Mutations in a minibinder against a DUF1694 domain-containing protein

The target is a DUF1694 domain-containing protein from Bacillaceae.

Target sequence: MSDDKMDLYLKQGMYGPYETLPEERNFFLGTIRERVLVALTTGQVRQNSVYSIVKEKMQARKNGKLLLNGKIDYSALSKYVKLANDERIEFSIISDLDRSTKIGLVYTADYAVEEEEIYVKDDVFQRSGIIEK

Starting binder sequence: QRLKEFTFNGGGNDGDLYIIEIFMDAQDEIKNIKIKSPELQKRLDDLMSELVKLISQFFRNGKDSKKRKKLKKEIQKTFEKIEELIEEIRRLNQ

Modelled complex:
């Protein structure tokens, strides 16, 4: 285990017609809904402070991965990068210049967790226009 | 286009986080400019590829403080070249 090391991995891939659930994966920054522990909108990520539920989910499940929307400026992402780093949680910056999503951050497992509630439904969330069915 | 994913394992020190900040600042600047010239686009792509290569080498040399210090200086120099090229592109877009 390399707890005292930080590594950079660059992955380039296609998730459209060559991967299952491509629209869902685009929306959730590469993961699928059933694996999501918590998700924040881009607007929520841009708030001045960290949404504490993200830290809570990391502490409850250390084997997850934080996915960050690379279209968001680092000034807004930095607090979540620091959080994941301090919690020793793997994190990825997702850069996709031709695709957009309202999701700014996802903490995901690598297996189905089937969380009933994955959003923080505050005023910022409501302004995003995300509709749950 | 291609999905690009830059993955970090966590648990880095403040110096490691500084290197991530450089990478992210470079990405922020590039996504905010319009590049019409294929030649300028290639120059920027080459510098970004160099930056990524140096950053990968920095993290692979986690126990060699002399190599990490040298690589940090090279990363900073490459970032400066990227900033200079971006400024040149902005002036040409006027």
């Amino acid at each position: 285990m390399s707890d005292d090391k930080m590594d950079l991995y660059l992955k380039q891939g296609m998730y459209g017609p060559y991967e299952t659930l491509p629209e869902e994966r685009n929306f959730f920054l590469g993961t699928i809904r059933e694996r999501v522990l918590v998700a924040l909108t881009t607007g929520q990520v841009r708030q001045n402070s960290v949404y504490s539920i993200v830290k809570e989910k990391m502490q409850a499940r250390k084997n997850g991965k934080l996915l960050l929307n690379g279209k968001i400026d680092y000034s807004a992402l930095s607090k979540y990068v620091k959080l994941a780093n301090d919690e020793r949680i793997e994190f990825s910056i997702i850069s996709d210049l031709d695709r957009s999503t309202k999701i700014g951050l996802v903490y995901t497992a690598d297996y189905a967790v089937e969380e009933e509630e994955i959003y923080v439904k505050d005023d910022v969330f409501q302004r995003s226009g995300i509709i749950e069915k | 286009q291609r999905l690009k994913e830059f993955t970090f394992n966590g648990g880095g020190n403040d110096g490691d986080l500084y290197i991530i900040e450089i990478f992210m600042d470079a990405q922020d600047e590039i996504k905010n400019i319009k590049i019409k010239s294929p030649e300028l686009q290639k120059r920027l792509d080459d510098l970004m590829s160099e930056l990524v290569k140096l950053i990968s080498q920095f993290f692979r040399n986690g126990k060699d403080s002399k190599k990490r210090k040298k690589l940090k200086k090279e990363i900073q120099k490459t970032f400066e070249k990227i900033e200079e090229l971006i400024e040149e592109i902005r002036r040409l877009n006027q």

All structures and binding outcomes here are computational predictions, and none has been measured.

1. What does D25M, in the binder's first helix, do to the starting design? Result: It is predicted to strengthen binding. D25 only grazes target Y74, whereas M25 rests against it. Binder D28 also gains contact with Y74, and binder M24 with target L77 and V81. A flexible, nonpolar side chain probably suits this aromatic neighbour better than a carboxylate does. The variant becomes the parent, the design on which further mutations are made.

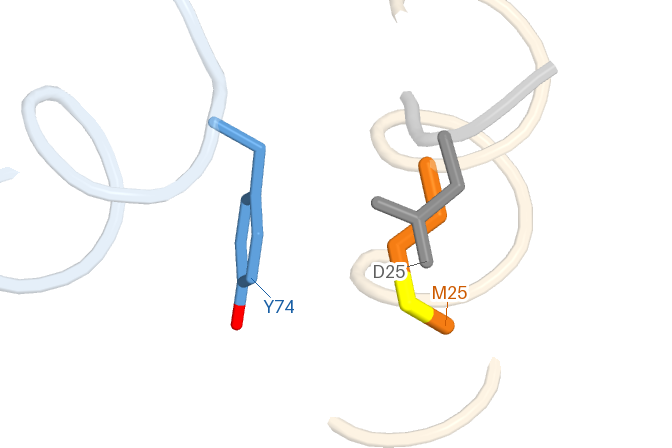
D25M beside target Y74, with the old side chain in gray, the new one in orange and the target in blue. Throughout, dashed lines are the polar contacts of just the one model drawn; the description keeps to bonds found in a majority of the models.

2. How does F6Y, in the binder's strand, compare with the parent? Result: It is predicted to be harmless, with no clear gain. Either ring lies against target L10, and the backbone hydrogen bond to target I93 persists. The added hydroxyl finds no evident target partner, and new polar contacts from the binder's N-terminus to target D96 and D98 bring no apparent benefit. The parent stays.

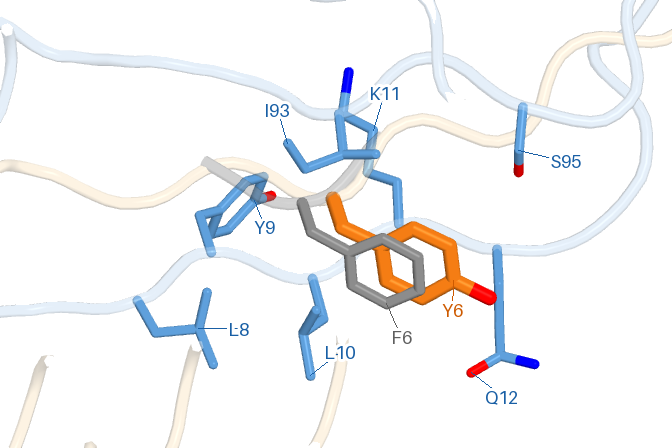
F6Y with nearby target residues including L8, L10 and I93.

3. What follows from R2L/K4E, near the binder's N-terminus? Result: The pair is expected to reduce affinity sharply. R2 contacts target M14, while L2 just brushes target D96. E4 lacks the backbone hydrogen bond that K4 makes to target S95. The binder repositions, and its E5 loses hold of target K65 and S92. Removing two positive charges and adding a negative one near target D96 and D98 may disturb the strand pairing. Neither mutation is kept.

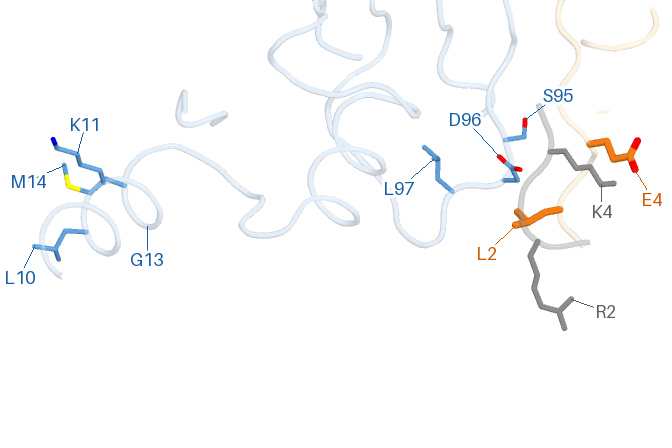
R2L/K4E with target residues including M14, S95 and D96.

4. How does the binder fare with F8I/D16T, in its strand and first helix? Result: It is predicted to bind far worse. In the parent, F8 sits against target L8 and F91 and pairs its backbone with F91, while D16 hardly reaches target M6. The variant cannot be placed reliably on the target, so its contacts are unknown. Loss of the aromatic ring is the likelier cause, although neither mutation is tested alone. Both are dropped.

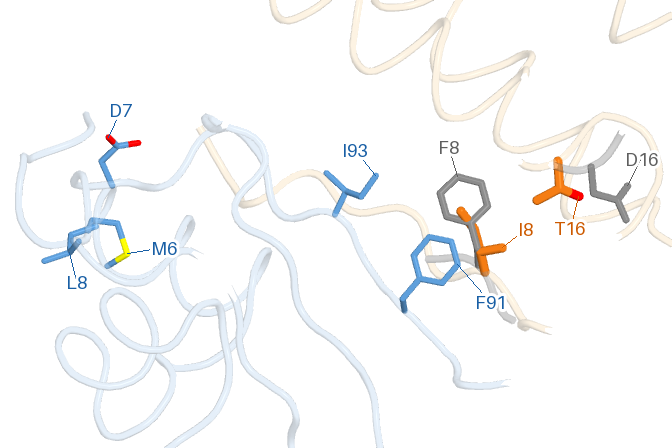
F8I/D16T with target residues including M6, L8 and F91.

5. What happens when F6Y is joined by a mutation in the loop after the strand, as F6Y/N9K? Result: The combination is predicted to be advantageous. Y6 keeps its backbone bond to target I93 and touches target L8 as well as L10. N9 contacts target M6 and hydrogen-bonds to the backbone of target K5; K9 instead forms a salt bridge with target D7. Binder K4 also gains a salt bridge to target D96. Since F6Y alone is neutral, the gain probably comes from the lysine, alone or with the tyrosine. This is the new parent.

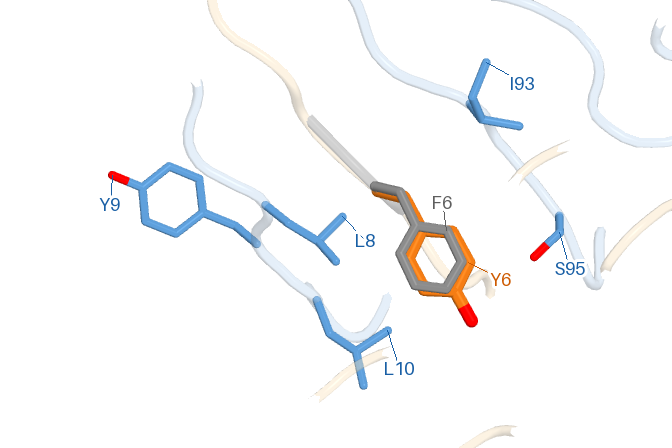
F6Y with target residues including L8, L10 and I93.

6. What is the effect of L3M/I30K, in the binder's N-terminal loop and first helix? Result: These mutations are expected to enhance affinity. L3 touches target I94 and makes a backbone bond to target G13. M3 gives up that bond but nestles among target Y15, G30, I94 and L97. Binder position 30 has no lasting target contact with either side chain. Methionine's reach into a largely nonpolar patch is a plausible explanation, though the two mutations are not separated. Both are carried forward.

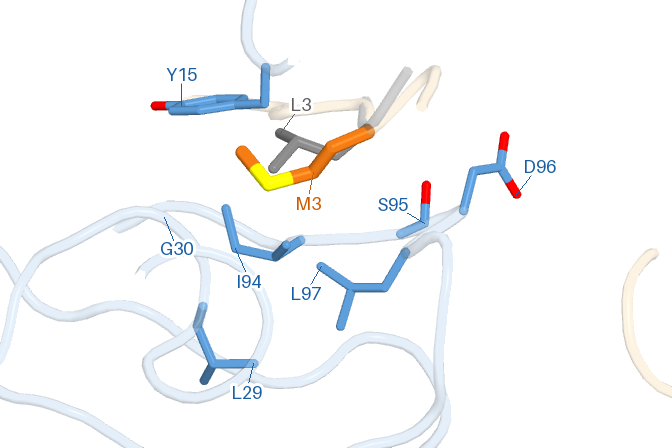
L3M among target residues including Y15, G30, I94 and L97.

7. What comes of R2G/G10S, which alters two binder loops? Result: It is predicted to be very damaging. Position 2 only skims target S95, D96 and D98, before and after. G10 lies loosely near target N85 and its neighbours, whereas S10 touches N85 and hydrogen-bonds to it. The binder moves, however, and its M3, Y6 and F8 lose target Y15, L10 and L8, respectively. The contacts alone do not show which mutation is responsible. The parent is unchanged.

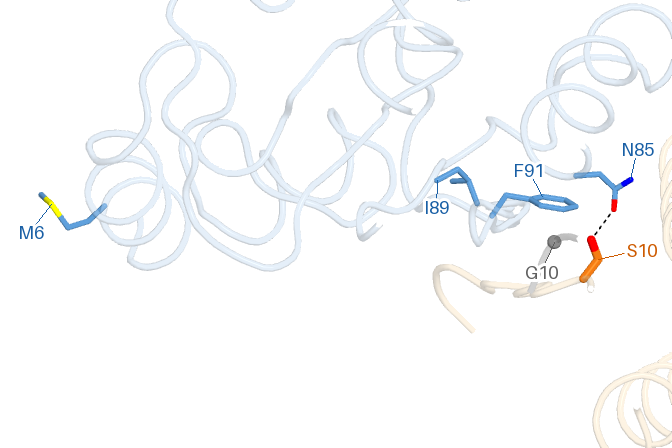
G10S with target M6, N85, I89 and F91.

8. How does I20L/Q27V, in the binder's first helix, turn out? Result: It is predicted to weaken binding greatly. I20 contacts target M6, while L20 lies against target V81 and F91 instead. Q27 has a faint contact with target S95 that V27 lacks. Isoleucine and leucine branch differently, so shape may matter at position 20, but these contacts do not readily explain so large a loss. The variant is set aside.

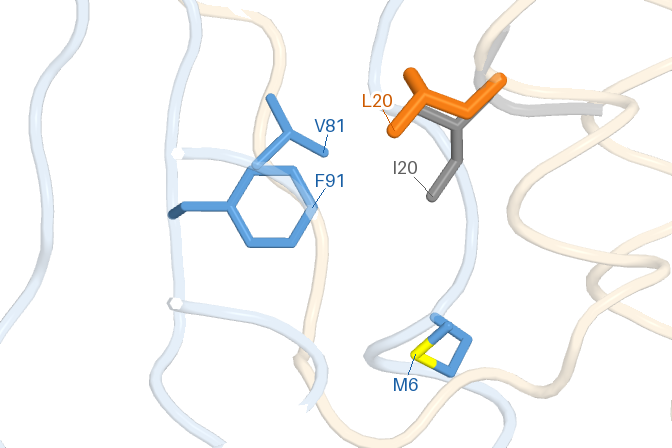
I20L with target M6, V81 and F91.

9. What does R2G/K4R do at the binder's N-terminal end? Result: It is predicted to be tolerated, with binding about level with the parent. Position 2 remains peripheral. R4 loses the lysine's contact with target L10 but keeps the backbone bond to target S95 and the salt bridge to target D96, as suits a swap that conserves charge. The binder shifts and sheds the same three nonpolar contacts as in variant 7, so their loss alone cannot explain that outcome. The parent is retained.

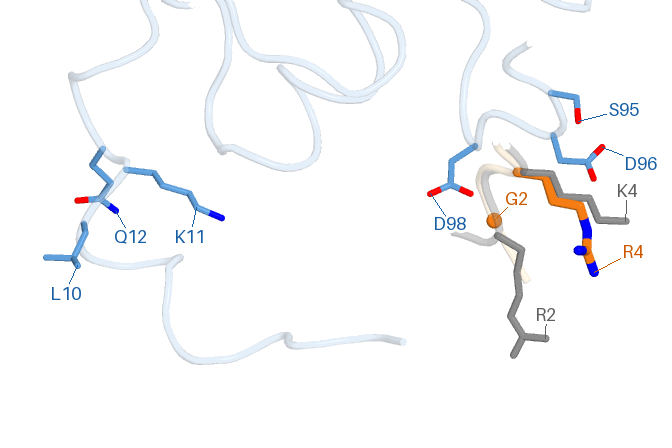
R2G/K4R with target residues including S95, D96 and D98.

10. What about D28I/F59R, in the binder's first and second helices? Result: This variant is predicted to bind much worse. Despite lying near the negative charge of target D73, D28 touches D73 and Y74 and hydrogen-bonds to the Y74 backbone. I28 cannot make that bond and only grazes the area. F59 rests against target M6 and D7, whereas R59 has no persistent contact, and the binder settles differently. Either loss could contribute, and neither mutation is adopted.

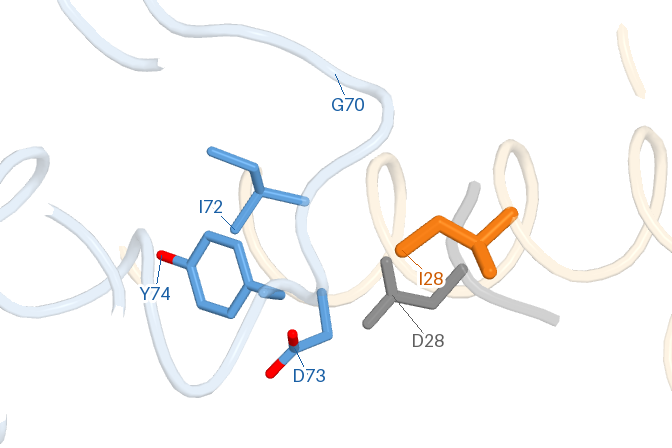
D28I with target G70, I72, D73 and Y74.

11. How do the neighbouring helix mutations I20L/E21L fare together? Result: They are expected to reduce affinity substantially. L20 again trades target M6 for V81 and F91, and L21 touches target Y74 just as E21 does. Binder M24 loses target I93, and binder M3 loses target Y15. A second poor result with I20L casts suspicion on it, though E21L may share the blame. Both are discarded.

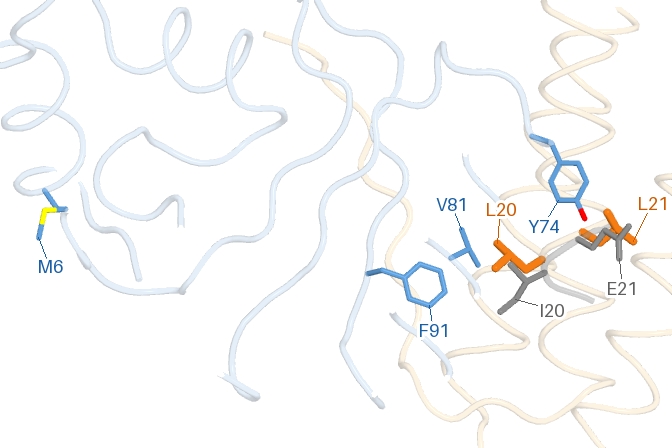
I20L/E21L with target M6, Y74, V81 and F91.

12. What does Q76E do in the binder's third helix? Result: It is predicted to be harmless, leaving binding essentially unchanged. Neither glutamine nor glutamate makes a lasting target contact, so the added charge probably lies too far away to matter. The parent stays.

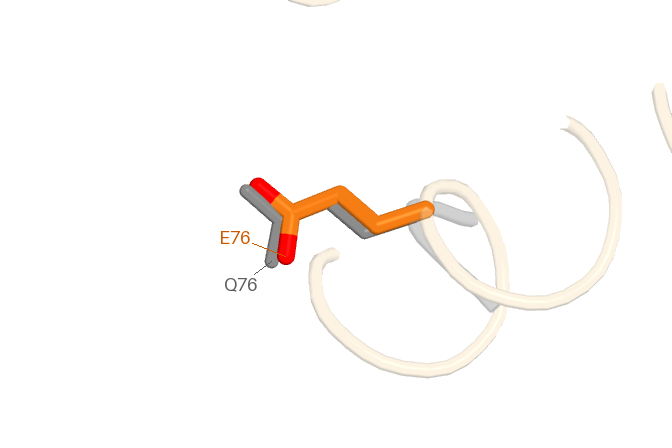
Q76E, with no target residue close enough to be drawn.

13. What is the outcome of G10S/D28S, in a binder loop and the first helix? Result: It is predicted to be strongly harmful. This time S10 contacts target R88 and I89 and hydrogen-bonds to the R88 backbone. S28 loses the aspartate's contacts with target D73 and Y74. The binder's G11 and K31 also lose hydrogen bonds to the backbones of target N85 and K71, and its M24 leaves target V81. As in variant 10, this parent may depend on D28 to seat its helix. The pair is not kept.

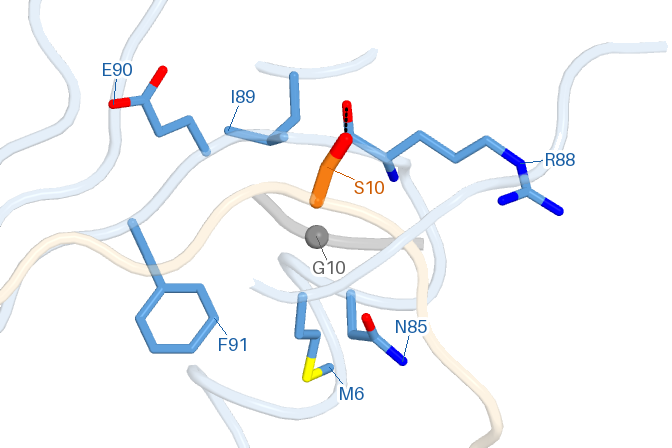
G10S with target residues including N85, R88 and I89.

14. And what of G10S/S56N, where the second mutation lies in the binder's second helix? Result: This variant is predicted to bind better. S10 touches and hydrogen-bonds to target N85, while N56 gives up the contact and hydrogen bond that S56 makes with target L8. The binder shifts: its K9 meets target E90 and its D14 bonds to N85, while it loses contacts with target Y15 and L10 and the salt bridge from K4 to target D96. The S10 bond to N85 also appears in variant 7, so it cannot explain the gain alone; releasing L8 may let the binder settle more favorably. This variant becomes the parent.

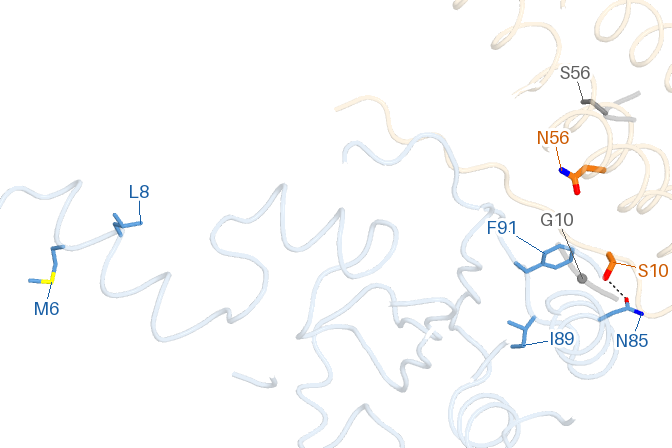
G10S/S56N with target residues including L8 and N85.

15. What does K4R/K34E, in the binder's strand and the loop after its first helix, do to this parent? Result: It is predicted to be tolerated, without a gain. R4, like K4, touches target D96 and pairs its backbone with target S95. Position 34 stays clear of the target with either charge. Lysine and arginine again seem interchangeable at position 4, and the parent stands.

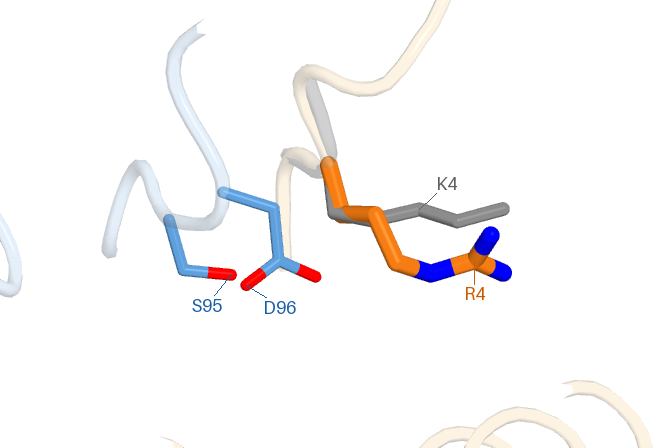
K4R with target S95 and D96.

16. What happens with E21L/M24V in the binder's first helix? Result: It is predicted to weaken binding severely. In the parent, both residues lie against target Y74, and M24 also reaches target I93. No dependable bound arrangement emerges for the variant. Valine is shorter than methionine and less suited to a helix, so it may fail to span these residues, though E21L could also contribute. Neither is carried forward.

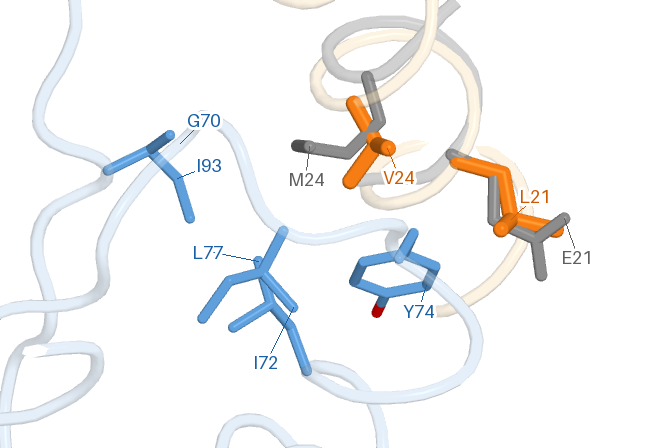
E21L/M24V laid onto the parent's pose, with target residues including Y74, L77 and I93.

17. How does D28T, in the same helix, compare with the parent? Result: It is expected to leave affinity about the same. In this parent D28 no longer holds the target, and T28 makes no lasting contact either. The contrast with variants 10 and 13 suggests that position 28 matters only when the binder's placement brings it against target D73 and Y74. The parent keeps D28.

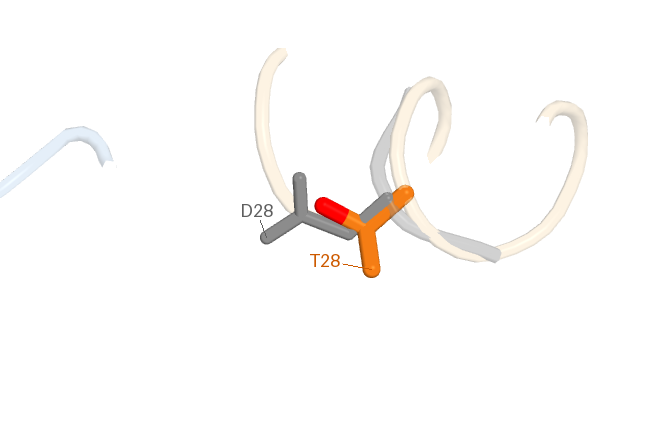
D28T, with no target residue near enough to be drawn.

18. What is the effect of N13S/E21L, in a binder loop and the first helix? Result: It is predicted to be damaging. Position 13 grazes target N85 and position 21 touches target Y74, both before and after. Binder S10 switches from target N85 to the R88 backbone, and binder K9 forms a salt bridge with target E90. These changes do not clearly explain the loss, but all three variants containing E21L fare poorly, which suggests that glutamate is preferred there. The pair is dropped.

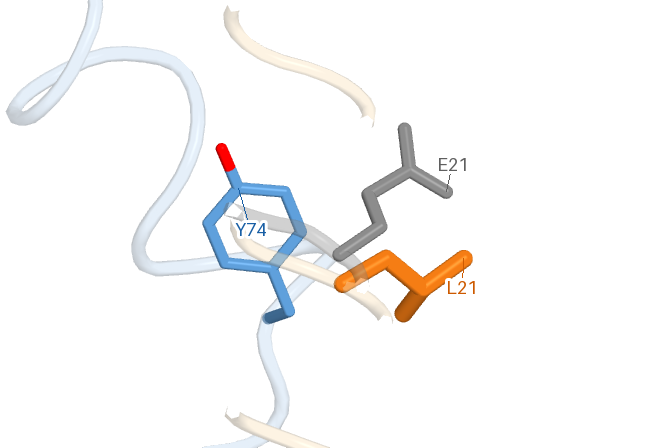
E21L beside target Y74.

The best design is variant 14, which carries L3M/F6Y/N9K/G10S/D25M/I30K/S56N. It is predicted to bind far better than the starting design, and its interface is modelled with confidence.

Final binder sequence: QRMKEYTFKSGGNDGDLYIIEIFMMAQDEKKNIKIKSPELQKRLDDLMSELVKLINQFFRNGKDSKKRKKLKKEIQKTFEKIEELIEEIRRLNQ

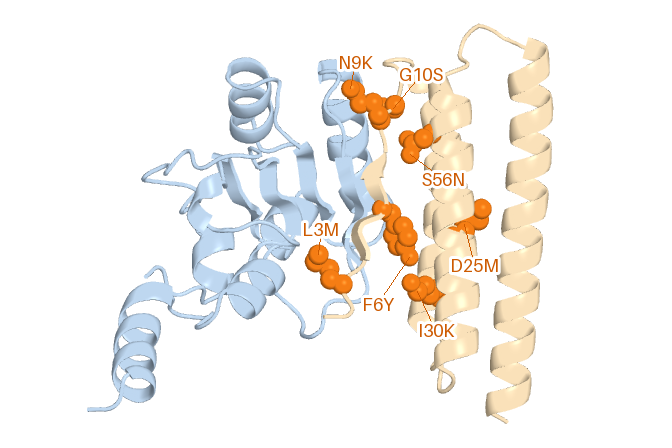
The whole final complex, with the target in pale blue, the binder in pale orange and side chains that differ from the start as orange spheres.

The predictions favor a binder strand that pairs with the target's, with backbone bonds from binder positions 4, 6 and 8 to target S95, I93 and F91. They favor methionine at 3, against target I94 and L97, lysine or arginine at 4, near target D96, and aromatic rings at 6 and 8. Binder E5 and T7 supply polar bonds to target K65 and S92, though neither is varied. In the following loop, K9 meets target E90 and S10 bonds to target N85, but the serine is favored only alongside S56N.

Along the binder's first helix, the predictions favor keeping I20, E21 and M24 against target Y74, with I20 also reaching F91 and M24 reaching I93. Methionine is preferred to aspartate at 25, the only gain traced to a single mutation, although it is not among the final contacts. Binder K30 ends up in a salt bridge with target D96, while positions 34 and 76 accept glutamate away from the interface.

The predictions argue against an acid at binder position 4, smaller side chains at 8 or 24, leucine at 20 or 21, and replacing D28 or F59 while they engage the target. Each of these cautions rests on paired mutations, so the blame on any one residue remains an inference.